# Antibody substitutions against a conjugal transfer protein

The target is a conjugal transfer protein from Gammaproteobacteria. The site addressed by the antibody Fv combines helices, loops and strands, with acidic side chains around a hydrophobic patch.

Target sequence: MKKSLLFALMVGMLPLTANAASEDECSIWLCLPTGFPSGCEGAKSAFKDRVKHLKSPLPGFIGCATQTNEHASEMTYQEGAAAKMPDGSYIDGTRCNHYWDAPNDKWRWEPHGCIGTYYYIDTYEDGNLYGDRYYYQY

Starting Fv: VH: QVQLQQPGTDLVKPGASVKLSCKASGYDITSYFTHWVKQRPGQGLEWIGNIFPRFGLINQNEKFKNKATLTVDKSSSTAYMHLSSLTSEDSAVYYCAIRMSTYEYWGQGTTLTVSS VL: DIVMTQSQKFMSTSVGDRVSVTCKASQNLDDSVAWYQQKPGQSPKALIYSATKRYSGVPDRFTGSGSGTDFTLTISDVQSEDLTEYFCEQREGLVMTFGGGTKLEIK

Predicted complex (target, then binder):
């Protein structure tokens, strides 16, 4: 006769120690998709600090609450690359690459005329796009 | 002008509940963490918790998790703290506060008296 | 829980002096410390954030220092209005705690 040992000790784990976020870091979730308006200076500094230290641009959203709230939003984000153009526009989904074009024996930029590689963040609330795409550079 | 308005006093009986209010003006209450702080007479400051209504985030000192419930009514721009099962230990001044850039804004505090 | 200890509950000083209020954390904090002033019958007033940065409108005579576990608020050229109570606060994560407070008194 075998005893099935259900080790579903889903014991409430100790508070997650990894990726606990500060108030300013958690405010990035609101401030970044709105373009860091007035009142978002703390969040903007926290964002810049995370990028400077090669952390994820936003903290894990779960680490922004100490207790479960059934009405809490579920926040996620996606990143991508973009090539910045001289007119201030972006070509999304590509880097601004500088490479040797051996068949034509010259250096070139791809996409043509791009001036730098930027990155973007799209923020989602409950699976729906929240706010605007935010462009930044490391 | 950013302002947090709290009633000056509230008197309640032991075992009752009370709902303390903090009315915000001059900003969008849903876009900031509203903090609640307790101060017993002649004693120090004790952080209770905060609430960020836009995304439903609540953070709370474990000491108060069965004592205090934090809510916000967006339509009246008012934060609330519900205190239950009141005892004399709950007699204190209760402050609400927000942090905005290089400023902090505090309500004037509500003096709660729990009197048998 | 992070405990913030202000070992001196009372300190005596005189107008024009330099005084230092200390705060010790039970664990290493980077710079996640704030300092508050509270006058009798008034709400706390924020002075310092991130251990060393002054809030807008706070006089230059208030200086924050320290890192790790030991933090200090220094008041140079003490004014009569500075003879009141000071609290440290940790902001390391989303749960905050205050020190017990230090009252500055006239010598």
């Amino acid at each position: 006769m075998k005893k099935s040992l259900l080790f579903a000790l889903m014991v409430g784990m100790l508070p997650l120690t990894a990726n606990a976020a500060s108030e300013d870091e958690c405010s990035i979730w609101l401030c970044l998709p709105t373009g860091f308006p007035s009142g978002c200076e703390g969040a903007k500094s926290a964002f810049k600090d995370r990028v400077k230290h090669l952390k994820s641009p936003l903290p894990g959203f779960i680490g922004c609450a100490t207790q479960t709230n059934e009405h809490a939003s579920e926040m996620t984000y996606q990143e991508g690359a973009a090539a910045k153009m001289p007119d201030g526009s972006y070509i999304d989904g590509t880097r601004c690459n500088h490479y040797w074009d051996a068949p034509n024996d010259k250096w070139r930029w791809e996409p043509h005329g791009c001036i730098g590689t930027y990155y973007y963040i799209d923020t989602y609330e409950d699976g729906n796009l929240y706010g605007d795409r935010y462009y930044y550079q490391y | 002008q950013v302002q947090l308005q709290q009633p000056g006093t509230d008197l309640v009986k032991p075992g009752a509940s009370v709902k303390l209010s903090c009315k915000a003006s001059g900003y969008d209450i849903t876009s900031y963490f509203t903090h609640w702080v307790k101060q017993r007479p002649g004693q120090g400051l004790e952080w209770i918790g905060n609430i960020f209504p836009r995304f439903g985030l609540i953070n709370q000192n474990e000491k108060f998790k069965n004592k205090a419930t934090l809510t916000v009514d967006k339509s009246s721009s008012t934060a609330y703290m519900h205190l239950s099962s009141l005892t004399s230990e709950d007699s204190a001044v209760y402050y609400c506060a927000i942090r905005m850039s290089t400023y902090e804004y505090w309500g004037q505090g509500t003096t709660l008296t729990v009197s048998s | 829980d992070i405990v913030m200890t202000q070992s001196q509950k009372f300190m005596s000083t005189s107008v024009g002096d330099r005084v230092s209020v200390t705060c010790k954390a039970s664990q290493n904090l980077d710079d996640s410390v704030a300092w508050y002033q509270q006058k009798p019958g008034q709400s706390p007033k924020a002075l310092i954030y991130s251990a060393t940065k002054r809030y807008s409108g706070v006089p230059d005579r208030f200086t924050g220092s320290g890192s790790g576990t030991d933090f200090t608020l220094t008041i140079s050229d003490v004014q009569s209005e500075d003879l009141t109570e000071y609290f440290c606060e940790q902001r390391e994560g989303l749960v905050m705690t205050f020190g017990g407070g230090t009252k500055l008194e006239i010598k």

Numbering is sequential along each chain. Antibody residues are marked VH or VL, and unmarked residues belong to the target. All structures and binding effects here are computed, and only experiments could confirm them.

## The VH loops

What happens with VH F33L/S101T? The pair is a large predicted loss against the starting design. Originally, VH F33 rests against target E23 and C26, while VH S101 hydrogen-bonds to E41. The variant has no reliable modelled placement, so its contacts cannot show which substitution is responsible.

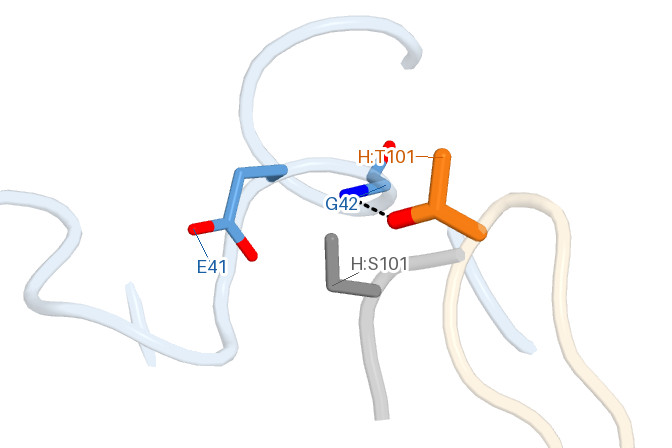
VH S101T near target E41 and G42, with the old side chain gray, the new one orange and target residues blue. Each close-up shows one of several predicted models, with close polar atoms joined by dashes; the text follows the consensus of the predictions, so the two can differ.

How does VH G56F fare? It ranks lower than the start. Phenylalanine keeps the glycine's backbone hydrogen bond to target N69 and adds contact with H71 and A72. These contacts do not explain the decline, but they show that covering more surface need not improve a prediction.

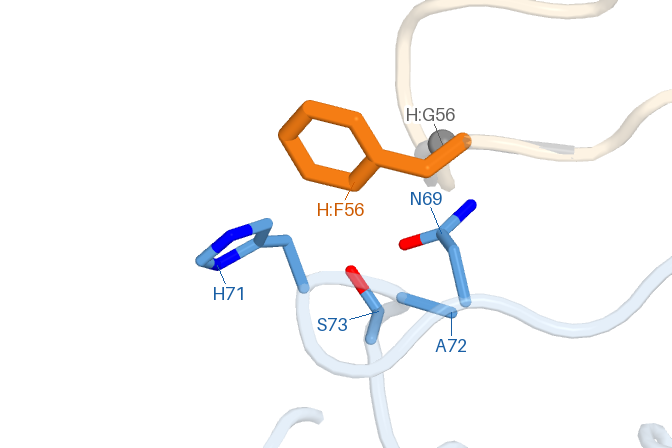
VH G56F with target N69, H71, A72 and S73.

What about VH G56S/N59L? This step is expected to hurt badly. In the start, VH G56 bonds to target N69, and VH N59 lies along A65 and T66, hydrogen-bonding to the T66 backbone. Leucine lacks asparagine's polar amide, which may matter, but the variant's placement is uncertain and neither substitution is isolated.

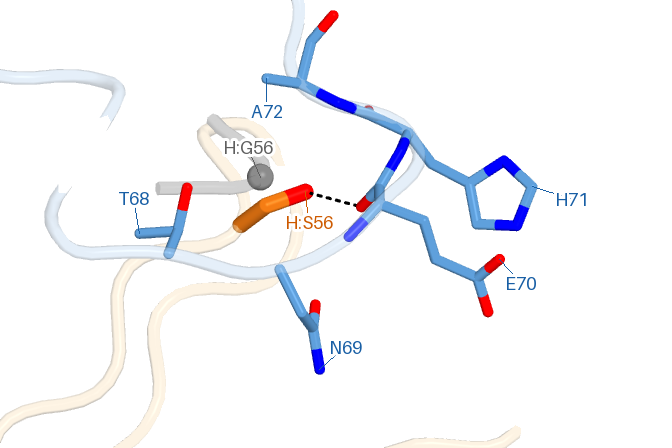
VH G56S beside the target stretch from T68 to A72.

What does VH F55Y/G56S do? It scores far below the start. VH F55 sits among target W29, L30, F61 and M75 and reaches E125 and Y130. Tyrosine stays in the patch and bonds to the W29 backbone, but loses E125 and Y130. VH S56 touches A72 without the N69 bond, and VH Q60 loses its bond to Q67. The hydroxyl may suit this greasy patch poorly, though serine could equally be responsible.

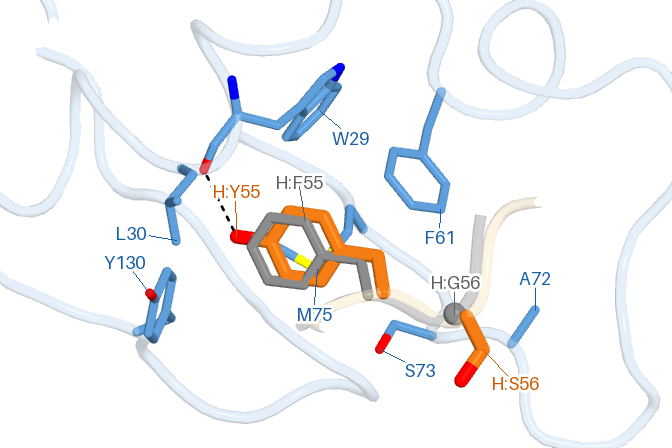
VH F55Y/G56S among target W29, L30, F61, A72, S73, M75 and Y130.

How does VH G56Y compare? It is predicted to impair binding relative to the start. Like phenylalanine, tyrosine retains the backbone bond to target N69 and leans on H71 and A72. The matching results suggest that an aromatic ring here carries a cost the contacts do not reveal.

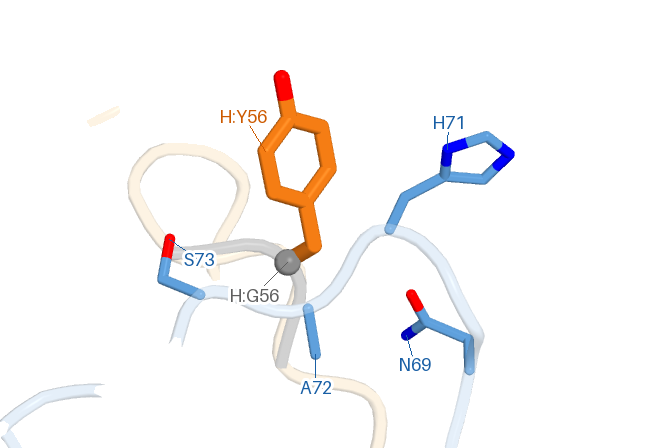
VH G56Y with target N69, H71, A72 and S73.

What follows from VH L57D? The design ranks far lower than the start. Leucine nestles against target F61, C64 and A65, whereas the aspartate variant cannot be placed with confidence. A likely reason is the cost of stripping water from a charge beside nonpolar residues.

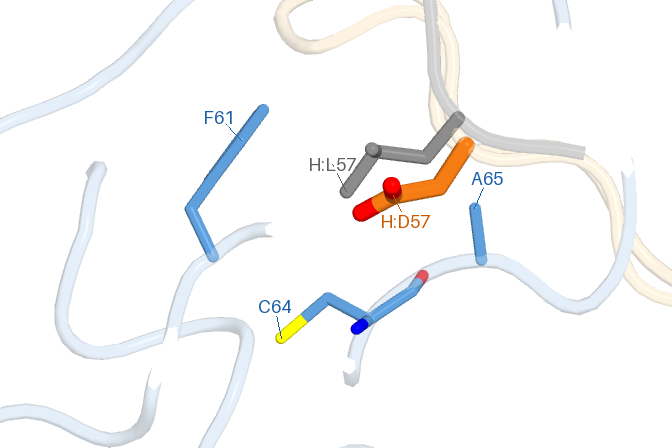
VH L57D laid onto the earlier design's pose, near target F61, C64 and A65.

Where does VH F55L/S101H land? It ranks about level with the start and is not kept. VH L55 holds target F61, M75 and the backbone bond to S73, but gives up W29, L30, E125 and Y130. VH H101 lies against E41 and G42 without serine's hydrogen bond. Meanwhile, VH Y32 gains a bond to the G39 backbone and VH R54 trades Y130 for L30, so gains may offset losses.

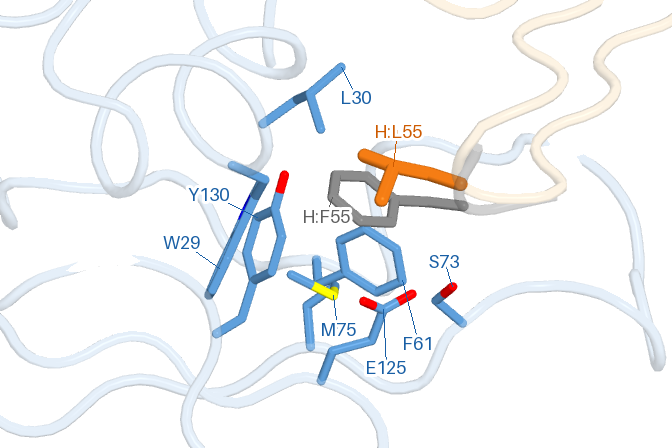
VH F55L with target W29, L30, F61, S73, M75, E125 and Y130.

What is the effect of VH F33H/F52V? It is expected to hurt severely. VH H33 still meets target E23 but loses C26, while VH V52 touches L30 as phenylalanine does. VH R54 adds L30 contact and a hydrogen bond to Y130. Replacing both phenyl rings may thin the hydrophobic cover over this helix, though their shares cannot be separated.

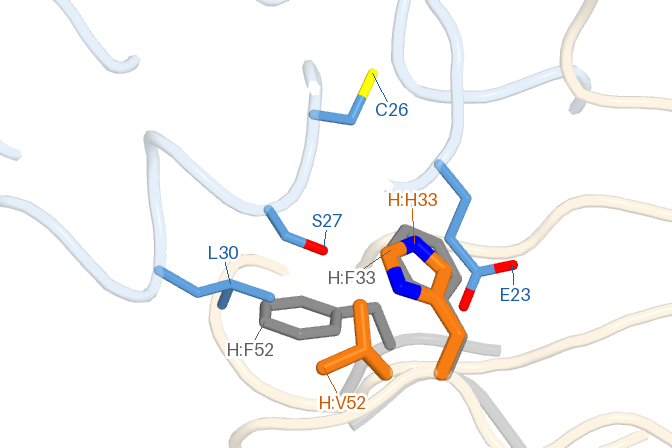
VH F33H/F52V against target E23, C26, S27 and L30.

What does VH R99Q bring? It brings a large predicted loss, leaving the start as the running best. Arginine forms a salt bridge with target E23, and with glutamine no dependable complex emerges. A neutral amide cannot balance the glutamate's charge, so the ion pair is probably important.

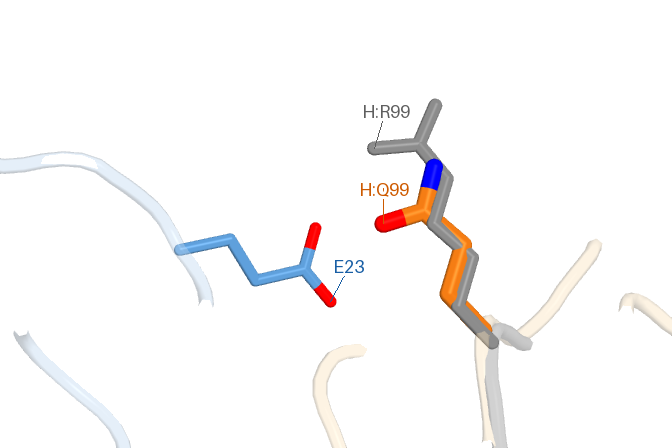
VH R99Q laid onto the earlier design's pose, beside target E23.

And VH T102Y? It scores above the start and becomes the running best. Threonine has no lasting target contact, while tyrosine just grazes E41. Neighbouring VH S101 also gains a hydrogen bond to the G39 backbone, so the benefit may come partly from how the loop settles.

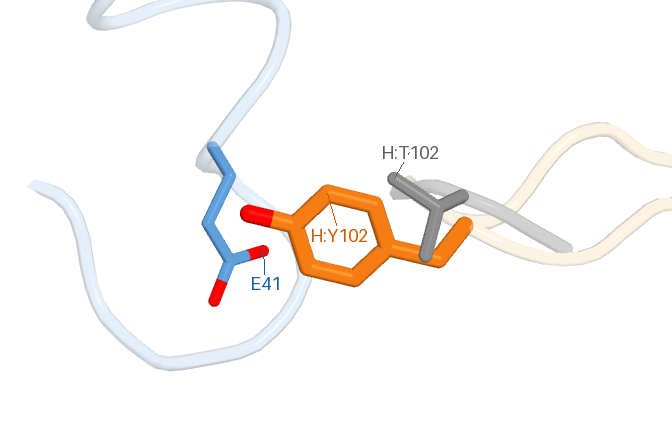
VH T102Y beside target E41.

## CDR-L2, CDR-H2 and CDR-H3

What changes with VL K53N? Predicted binding is essentially unchanged from the running best, so lysine stays. Neither side chain makes steady contact with the target, which probably explains why removing the charge matters little.

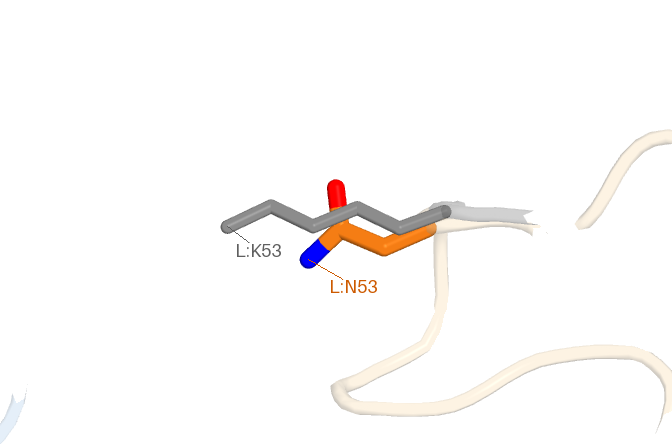
VL K53N, with no target residue close enough to draw.

How does VH G56E/S101Q turn out? It ranks far lower than the running best. VH E56 still bonds to target N69 and adds H71 and A72. VH Q101 exchanges serine's hydrogen bonds to G39 and E41 for one to the G42 backbone. Either that exchange or the added negative charge at an acidic site could be costly.

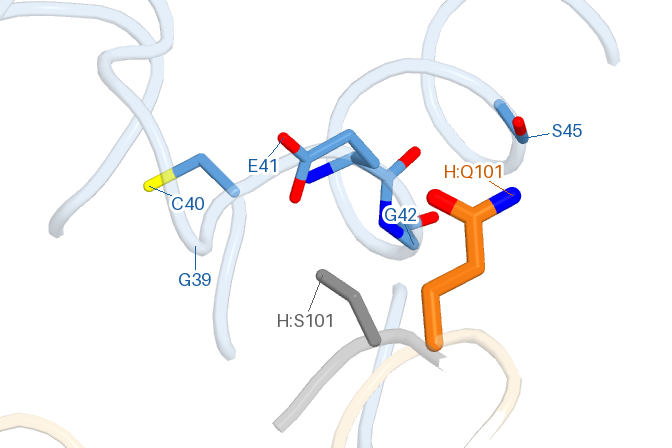
VH S101Q with target G39, C40, E41, G42 and S45.

What comes of VH G56R/L57I? The pair scores on a par with the running best and is not carried forward. VH R56 keeps the bond to target N69, adds others to H71 and S73, and forms a salt bridge with D126. VH I57 retains F61 and swaps C64 for A65. However, VH I58 and VH Q60 lose their backbone bonds to T66, which may cancel the new interactions.

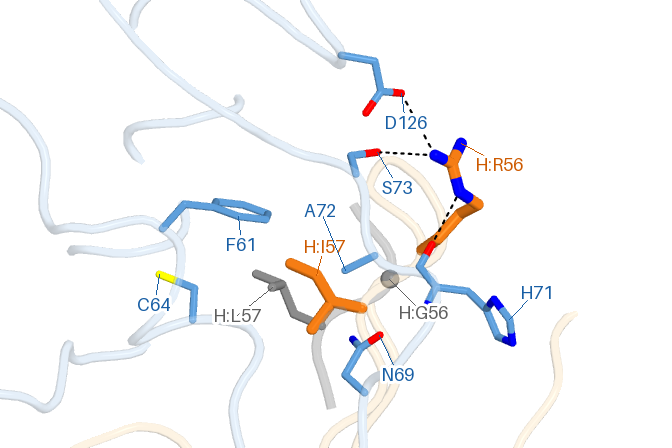
VH G56R/L57I with target F61, C64, N69, H71, A72, S73 and D126.

## CDR-L3 and the VH loops

How does VL G93S/V95L perform? It is predicted to improve binding, and both substitutions join VH T102Y in the running best. VL S93, like the glycine, only brushes the target. Where valine skims T66, VL L95 rests against both A20 and T66. Between them, VL L94 gains a backbone hydrogen bond with A21 and contact with S22 and E23. Leucine's longer reach may help seat the loop, but the credit belongs to the pair.

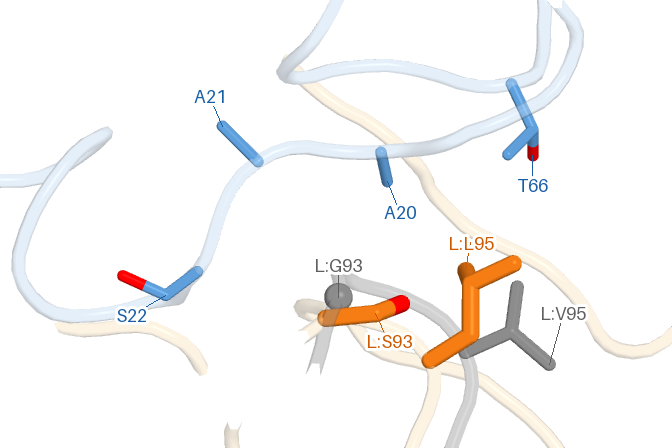
VL G93S/V95L with target A20, A21, S22 and T66.

What does the step to VH R54G yield? The result scores far below the running best. Arginine pairs with the charge of target E125 and lies against Y130, and the glycine variant has no trustworthy placement. Losing those interactions, perhaps with added loop flexibility, is a plausible cause.

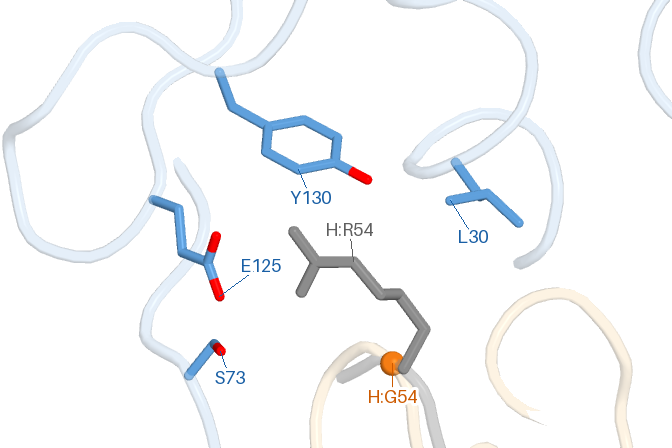
VH R54G near target L30, S73, E125 and Y130.

What about VH R54Y/S101L? This pair is predicted to impair binding greatly. VH Y54 touches target L30 and hydrogen-bonds to Y130, but the E125 salt bridge is gone. VH L101 meets E41 and G42 without serine's bonds to G39 and E41, and VH Y102 loses E41. Both substitutions give up polar links to glutamates, so either could account for the drop.

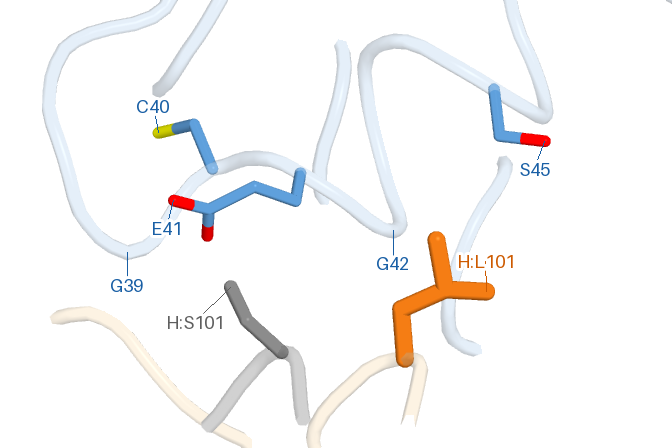
VH S101L with target G39, C40, E41, G42 and S45.

Where does VL L94E rank? It falls far below the running best. Leucine fits against target S22, E23 and C64 while its backbone bonds to A21. The glutamate variant cannot be positioned reliably, but lost hydrophobic contact and repulsion from E23 are reasonable suspects.

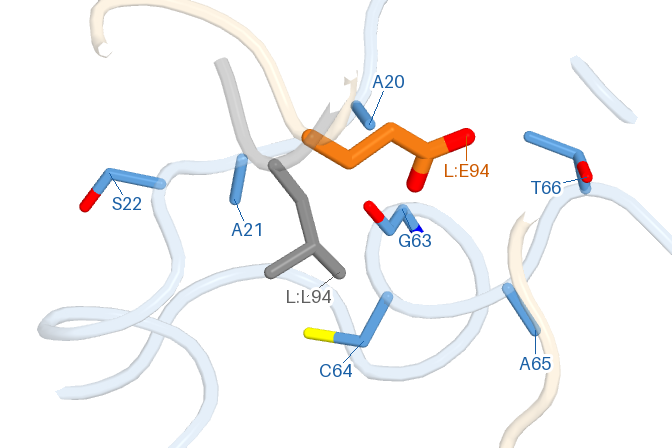
VL L94E laid onto the earlier design's pose, near target A20 to S22 and G63 to T66.

## The whole interface

The overall best design carries VH T102Y and VL G93S/V95L, and its predicted binding ranks far higher than the start's.

Final Fv: VH: QVQLQQPGTDLVKPGASVKLSCKASGYDITSYFTHWVKQRPGQGLEWIGNIFPRFGLINQNEKFKNKATLTVDKSSSTAYMHLSSLTSEDSAVYYCAIRMSYYEYWGQGTTLTVSS VL: DIVMTQSQKFMSTSVGDRVSVTCKASQNLDDSVAWYQQKPGQSPKALIYSATKRYSGVPDRFTGSGSGTDFTLTISDVQSEDLTEYFCEQRESLLMTFGGGTKLEIK

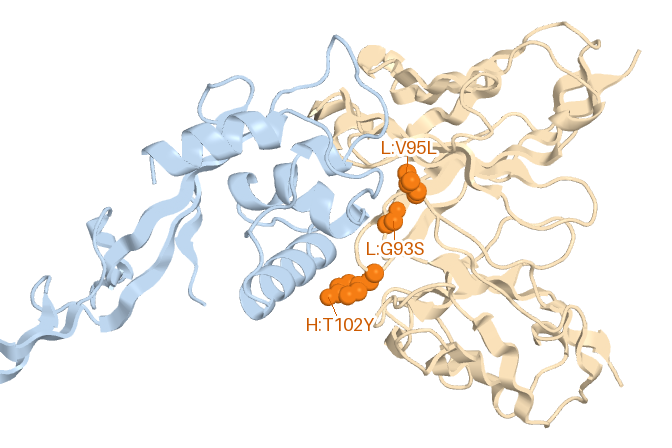
The final complex, with the target pale blue, the binder pale orange and side chains that differ from the start as orange spheres.

The predictions favor positive charges facing the target's glutamates: VH R99 for E23 and VH R54 for E125. They also favor hydrophobic side chains at VH L57 and VL L94. Evidence from paired substitutions, which is less direct, supports keeping the rings of VH F33 and VH F52 and the hydrogen-bonding side chains of VH N59 and VH S101. VH F55 fills the hydrophobic patch, although leucine there is tolerated together with histidine at VH 101.

The predicted gains come from positions that initially make little contact: tyrosine at VH 102 near E41, and serine at VL 93 with leucine at VL 95 near A20 and T66. The predictions argue against removing either arginine, placing acids at VH 57 or VL 94, and replacing VH G56 with an aromatic ring.